Mutations in a minibinder against UPF0102 protein CMC80_04745

The target is UPF0102 protein CMC80_04745 from a Flavobacteriaceae bacterium.

Target sequence: MNTTIRGRIGEGVAAESFQKQGFIILKRNYRFGRAEVDIIAQKGNILAIVEVKRRSNTYFGDPQSFVYKKQQRSLITAANHYVNSNHLDVNVRFDVVSIVGEQPKIDIQIIENAFYPFL

Starting binder sequence: MYISLKQMFRGVPDEEFDEAAERFIRAIEEDGDGDDDDEDWREYKRVIKEDYKRYMRRRRRRQQ

A model of the two together, with the target as the first chain:
Amino acid sequence: MNTTIRGRIGEGVAAESFQKQGFIILKRNYRFGRAEVDIIAQKGNILAIVEVKRRSNTYFGDPQSFVYKKQQRSLITAANHYVNSNHLDVNVRFDVVSIVGEQPKIDIQIIENAFYPFL
Amino acid sequence: MYISLKQMFRGVPDEEFDEAAERFIRAIEEDGDGDDDDEDWREYKRVIKEDYKRYMRRRRRRQQ
């Protein structure tokens, strides 16, 4: 199974986890120009902009180290376009989902407010 | 409508918001990515800097 297929499986698990917490999945693999967001989900006035990171093990403990400045710019750009195009008045949250392991033992860790931009 | 500083940093405690907003603005002013195909990013930077200026004017009027 190639890396792209495994990544899509992880995103599906992440989306289900958000749905179980009461979020509505608005978009998966949202693209605007070169910018891409894995999951856009909403619960009340919170819009979660979600990046899914797949890992072989729990080697890395700090999720902020996985969202570089250029990717943060990309996430902000895509999020802003989505919010503007759909006329949303929401508070934006940047989350990371860490997927560890292989089927059938996949562990997910949702890190809410994983970063504030450029901080 | 663009995502404002308040909408982006809502989770930051009120007493830390000014520092967070200032750091963000400094970071986008120092952003050296330059020649990318990101006209939308450049427009967002323009808009968010204006949002910050308006916030700062309101804050200064309240400080005495």
């Amino acid at each position: 199974m190639n890396t792209t297929i495994r990544g899509r499986i992880g995103e599906g698990v992440a989306a289900e986890s958000f749905q179980k917490q009461g979020f509505i999945i608005l978009k998966r693999n949202y693209r605007f120009g070169r910018a891409e967001v894995d999951i856009i989900a909403q619960k009340g006035n919170i819009l979660a902009i979600v990046e899914v990171k797949r890992r072989s093990n729990t080697y890395f403990g700090d999720p902020q180290s996985f969202v570089y400045k250029k990717q943060q710019r990309s996430l902000i750009t895509a999020a802003n376009h989505y919010v503007n195009s759909n006329h949303l008045d929401v508070n934006v949250r940047f989350d990371v989902v860490s997927i560890v392991g292989e089927q059938p033992k996949i562990d997910i860790q949702i890190i809410e407010n994983a970063f504030y931009p450029f901080l | 409508m663009y995502i404002s500083l308040k909408q982006m940093f809502r989770g930051v405690p009120d007493e830390e918001f000014d520092e967070a907003a200032e750091r963000f603005i400094r970071a986008i002013e120092e952003d050296g990515d330059g020649d990318d195909d990101d006209e939308d990013w450049r427009e967002y930077k323009r808009v968010i800097k204006e949002d910050y200026k308006r916030y700062m004017r309101r804050r200064r009027r309240r400080q005495q």

All structures here are computed, as is every verdict on whether a mutation helps, harms or preserves binding; nothing was measured.

The first candidate combines D31E and W41D, and it ranks far lower than the starting design, our initial baseline. The binder's Asp31 forms a salt bridge with target Arg73, while Trp41, in its second helix, lies against target Arg73, Ile76 and Phe118. The mutant cannot be placed reliably on the target. Trading a broad aromatic ring for a small charge beside hydrophobic residues is the likelier culprit, though the mutations are not separated.

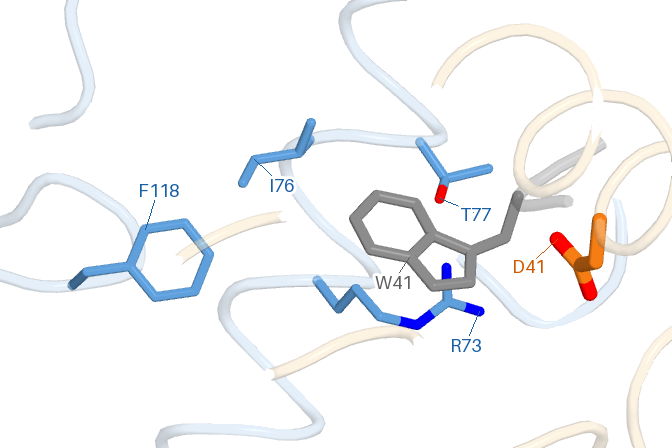
W41D with target Arg73, Ile76, Thr77 and Phe118; the old side chain is gray, the new one orange and the target's residues blue. These views use one predicted model apiece and draw its polar contacts as dashes; the text follows the consensus of the predictions, so the two can differ.

Q7L with R10K is predicted to weaken binding. In the binder's N-terminal loop, Gln7 hydrogen-bonds to target Asp89 and the Val90 backbone, and Arg10 to target Asn91. Leu7 keeps only the main-chain hydrogen bond to target Val92, and Lys10 rests on Asn91 without bonding to it. The salt bridge from binder Asp36 to target Arg73 also goes. Either mutation could be responsible.

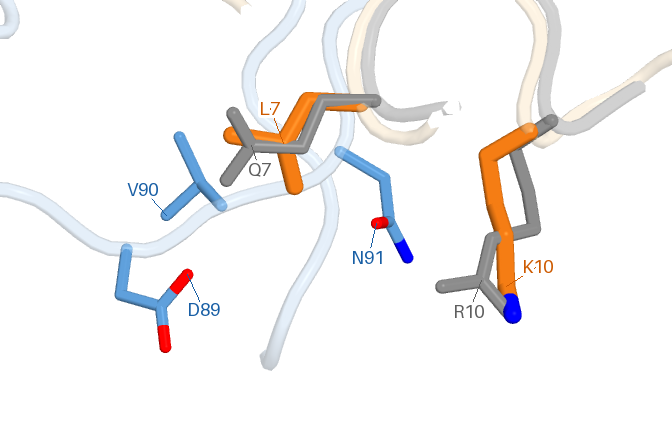
Q7L and R10K with target Asp89, Val90 and Asn91.

A27S leaves the ranking essentially unchanged. Ala27, in the binder's first helix, sits against target Phe118. Serine keeps that contact and adds a hydrogen bond to the Phe118 backbone, perhaps only repaying the cost of taking its hydroxyl out of water. The baseline keeps alanine.

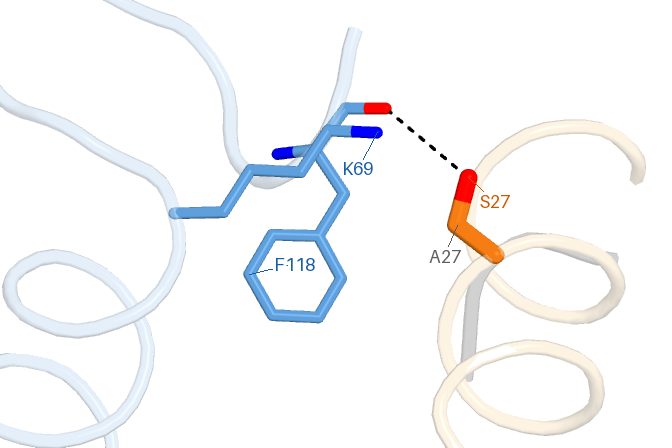
A27S with target Lys69 and Phe118.

With A20Q, predicted affinity falls. Ala20, also in the first helix, only grazes target Leu119, and the glutamine version yields no trustworthy model of the complex. A polar amide may be a poor neighbor for that leucine, but there are no new contacts to check this against.

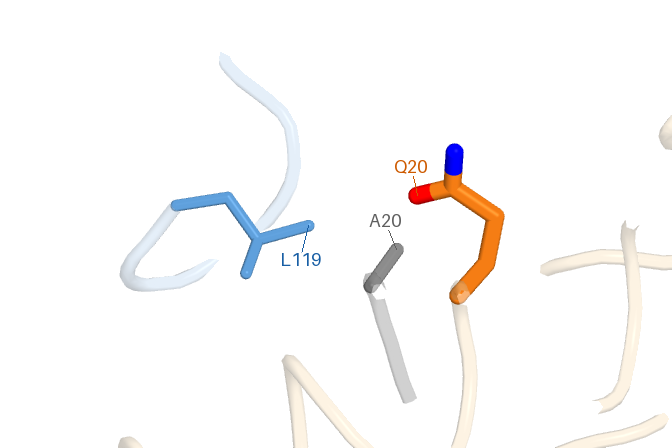
A20Q with target Leu119.

The calculation disfavors V12N. Val12 in the binder's loop leans on target Tyr116, which asparagine hardly reaches. Nearby, binder Phe9 loses target Pro117 and Leu119, and Gln7 loses its bond to target Asp89. The branched, nonpolar valine probably helps seat this whole stretch of loop.

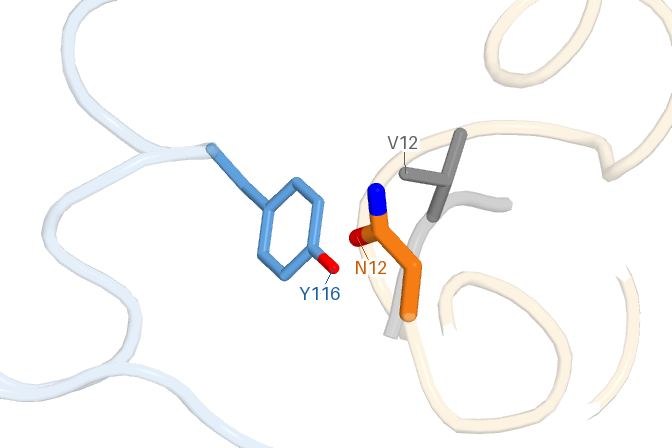
V12N with target Tyr116.

M8F is inferior to the baseline by the score. The binder's Met8 nestles against target Phe94 and Pro117. Phenylalanine keeps both and also reaches target Ile76 and Val92, while binder Gln7 again loses its bond to Asp89. More contact need not mean a better fit, and the rigid ring may be too bulky to sit here without shifting the loop.

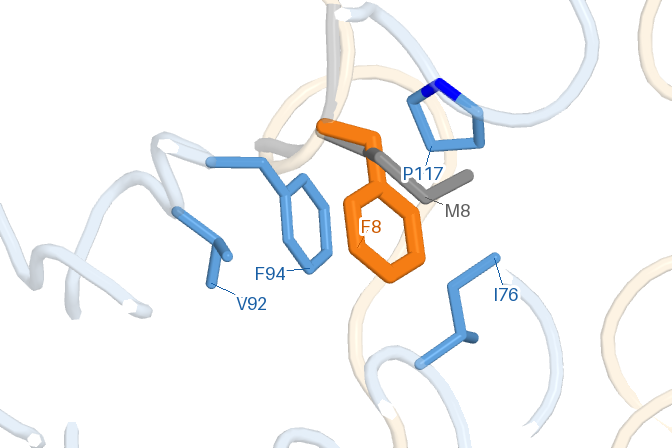
M8F with target Ile76, Val92, Phe94 and Pro117.

M8S ranks far lower than the baseline. The binder no longer has a dependable modelled position on the target. Serine is presumably too short and polar to cover target Phe94 and Pro117 as methionine does.

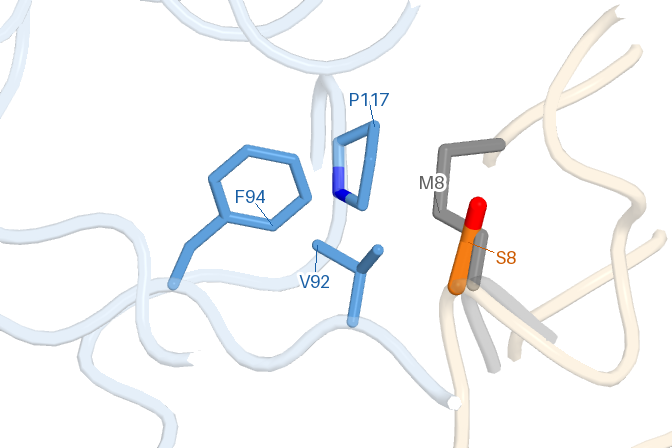
M8S with target Val92, Phe94 and Pro117.

For K6Y, the prediction is weaker binding. Lysine and tyrosine at this binder loop position both just brush target Asn91, so the ring gains nothing. The links from binder Gln7 to target Asp89 and binder Asp36 to target Arg73 disappear, for reasons the local contacts do not reveal.

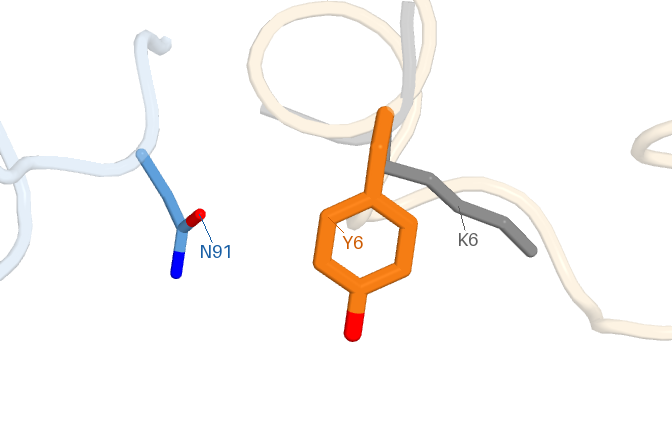
K6Y with target Asn91.

A20L is favored by the calculation and becomes the baseline. Leucine makes real contact with target Leu119, which alanine scarcely reached. Binder Asp31 also settles against target Arg73 and Phe118, although the Asp36 salt bridge is lost. Since glutamine fared poorly here, the gain seems to need a side chain that is nonpolar as well as longer.

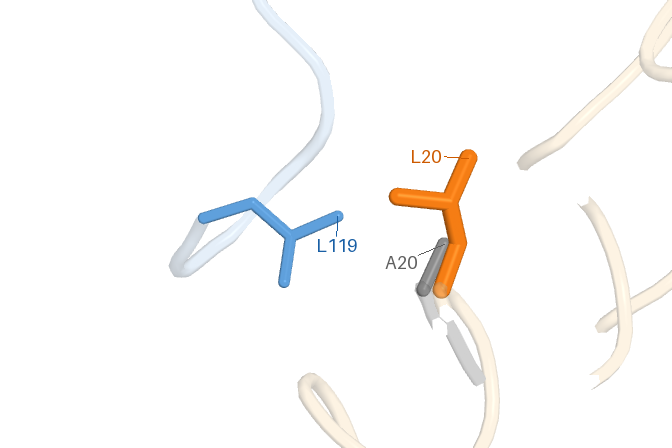
A20L with target Leu119.

Predicted affinity falls with F24Y. Phe24, in the binder's first helix, lies against target Pro117 and Phe118, and tyrosine does the same. The contacts do not explain the loss, though the added hydroxyl may be awkward in such hydrophobic surroundings.

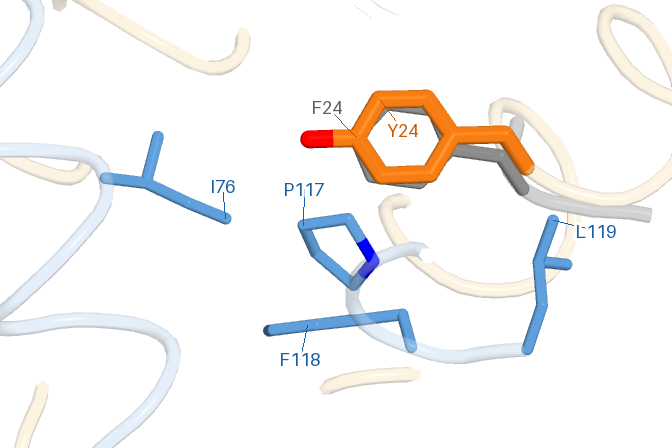
F24Y with target Ile76, Pro117, Phe118 and Leu119.

The pairing of R23S and D31N is strongly disfavored. Both lie in the binder's first helix. Arg23 rests along target Leu119, which serine hardly reaches, and binder Phe9 loses that leucine too. Neutral Asn31 gives up the salt bridge to target Arg73 and the contact with Phe118, merely skimming target Lys69. Both losses plausibly matter, but their shares are unknown.

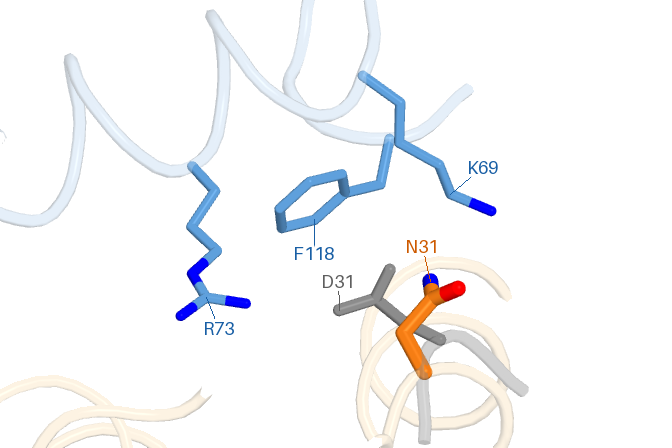
D31N with target Lys69, Arg73 and Phe118.

M8Q ranks lower than the baseline. Glutamine touches target Pro117 just as methionine does in this baseline, while binder Asp31 eases away from target Arg73. The two side chains are similar in length, so the amide's polarity is the likely problem.

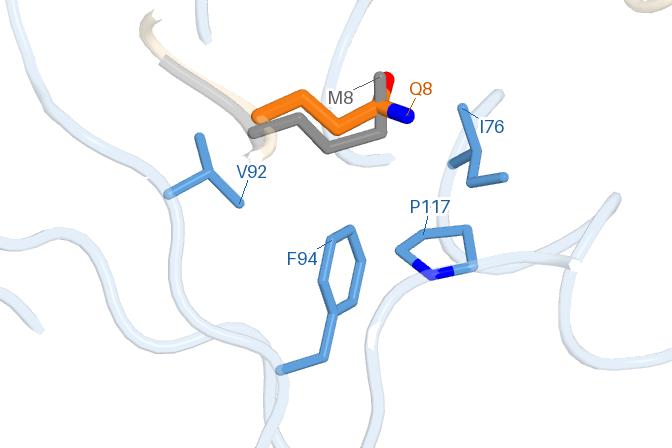
M8Q with target Ile76, Val92, Phe94 and Pro117.

R10P is predicted to strengthen binding, and it joins A20L in the baseline. Arg10 by now only lies against target Asn91, with no hydrogen bond, whereas proline contacts both Asn91 and Val92. Binder Met8 regains target Phe94, and Leu20 reaches target Tyr116. Proline restricts the backbone and may hold the loop in a shape that fits the target.

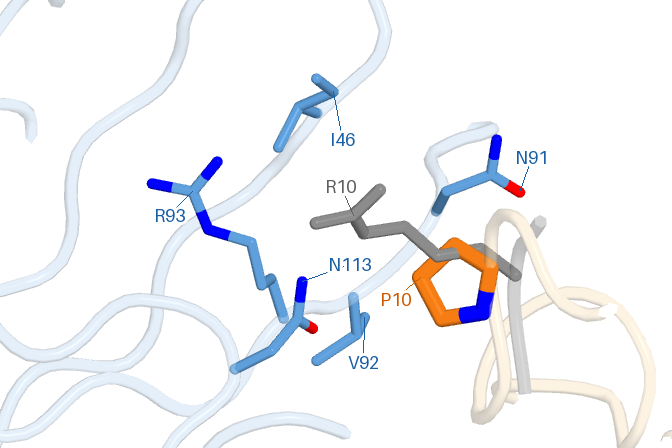
R10P with target Ile46, Asn91, Val92, Arg93 and Asn113.

With F24M, predicted affinity falls steeply. Methionine keeps target Phe118 but exchanges Pro117 for Leu119. Binder Phe9 also loses Pro117, and Val12 and Leu20 both leave target Tyr116. New contacts with target Asn80, Arg93 and Arg73 do not compensate. Taken with the tyrosine result, this suggests that a plain, flat ring at position 24 supports the surrounding hydrophobic cluster.

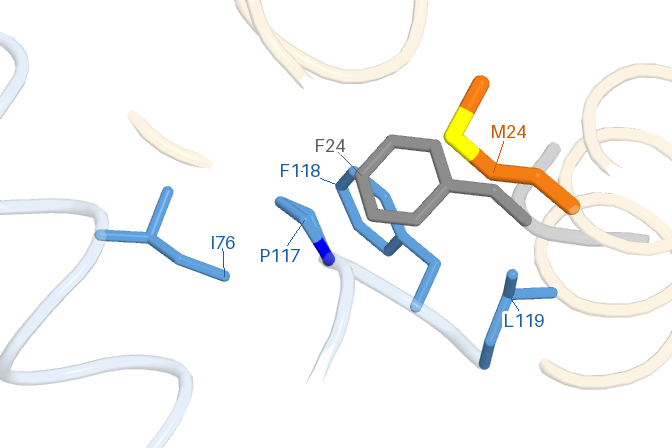
F24M with target Ile76, Pro117, Phe118 and Leu119.

Q7M ranks about level with the baseline and is not carried forward. Methionine gives up the side-chain hydrogen bonds to target Asp89 and Val90, but keeps the contact with Val90 and the main-chain bond to Val92. Binder residues 8 to 10 each shed some packing as well. Glutamine's polar bonds thus seem dispensable, which cautions against blaming the earlier losses on the Asp89 bond alone.

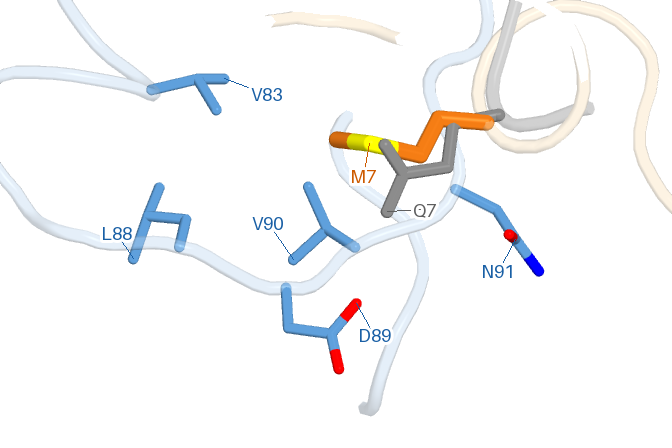
Q7M with target Val83, Leu88, Asp89, Val90 and Asn91.

M1Q makes no appreciable difference to predicted affinity, so Met1 stays. The binder's first residue hydrogen-bonds to target Asn84 through its backbone, which glutamine does equally well.

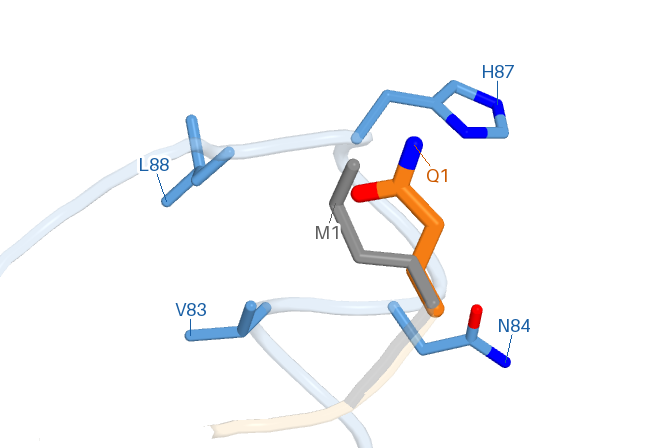
M1Q with target Val83, Asn84, His87 and Leu88.

The candidate carrying M8L and D40P is superior by the score, and both mutations are kept. Leu8 retains methionine's contacts with target Phe94 and Pro117, consistent with a site suited to medium-sized nonpolar side chains. In the binder's second helix, Pro40 touches target Phe32, as aspartate did, and adds Thr77; binder Asp37 also comes to rest against target Arg34. Proline removes a charge beside an aromatic ring and may steady the start of the helix, but neither mutation can be credited alone.

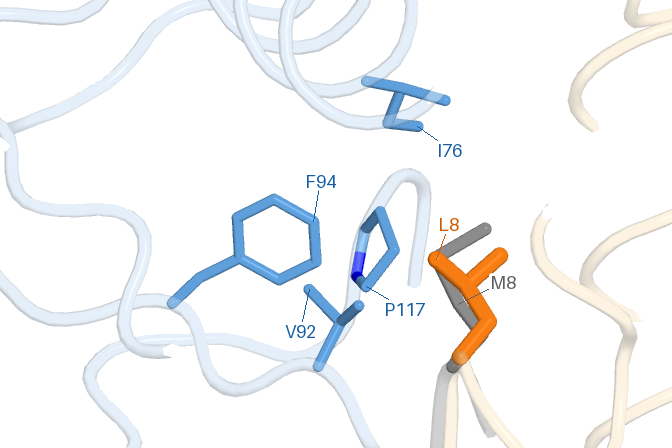
M8L with target Ile76, Val92, Phe94 and Pro117.

This design, with M8L, R10P, A20L and D40P, is the best of the run. It ranks far higher than the start, and its interface is predicted with confidence.

Final binder sequence: MYISLKQLFPGVPDEEFDELAERFIRAIEEDGDGDDDDEPWREYKRVIKEDYKRYMRRRRRRQQ

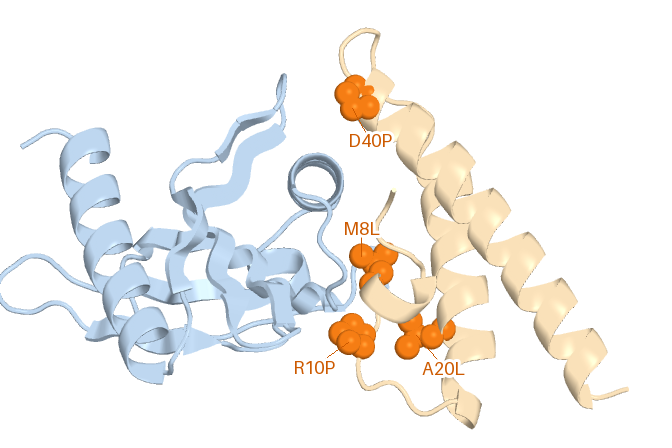
The final complex, with the target pale blue, the binder pale orange and side chains that differ from the start as orange spheres.

The predictions favor, above all, a binder that covers the target's C-terminal loop, Tyr116 to Leu119, with nonpolar side chains. That means phenylalanine at binder position 24, leucine at 20, valine at 12, and leucine or methionine at 8, which also meets target Phe94. Binder Phe9 and Ile28 belong to this cluster but were never varied. Polar replacements at 8, 12 and 20 are disfavored, as are phenylalanine at 8 and tyrosine or methionine at 24.

Along the target strand at Asn91 and Val92, the calculation favors proline at binder position 10, and the main-chain bond from position 7 persists with each side chain tried. Positions 1 and 27 tolerate the polar swaps tested, whereas tyrosine at 6 is best avoided. Around target Arg73, Ile76 and Leu119, the predictions support keeping binder Trp41, the acidic Asp31 and the long Arg23, with Pro40 beside target Phe32, although the evidence for these comes only from paired mutations. Throughout, well-fitting hydrophobic contact is favored more consistently than extra bulk or an extra hydrogen bond.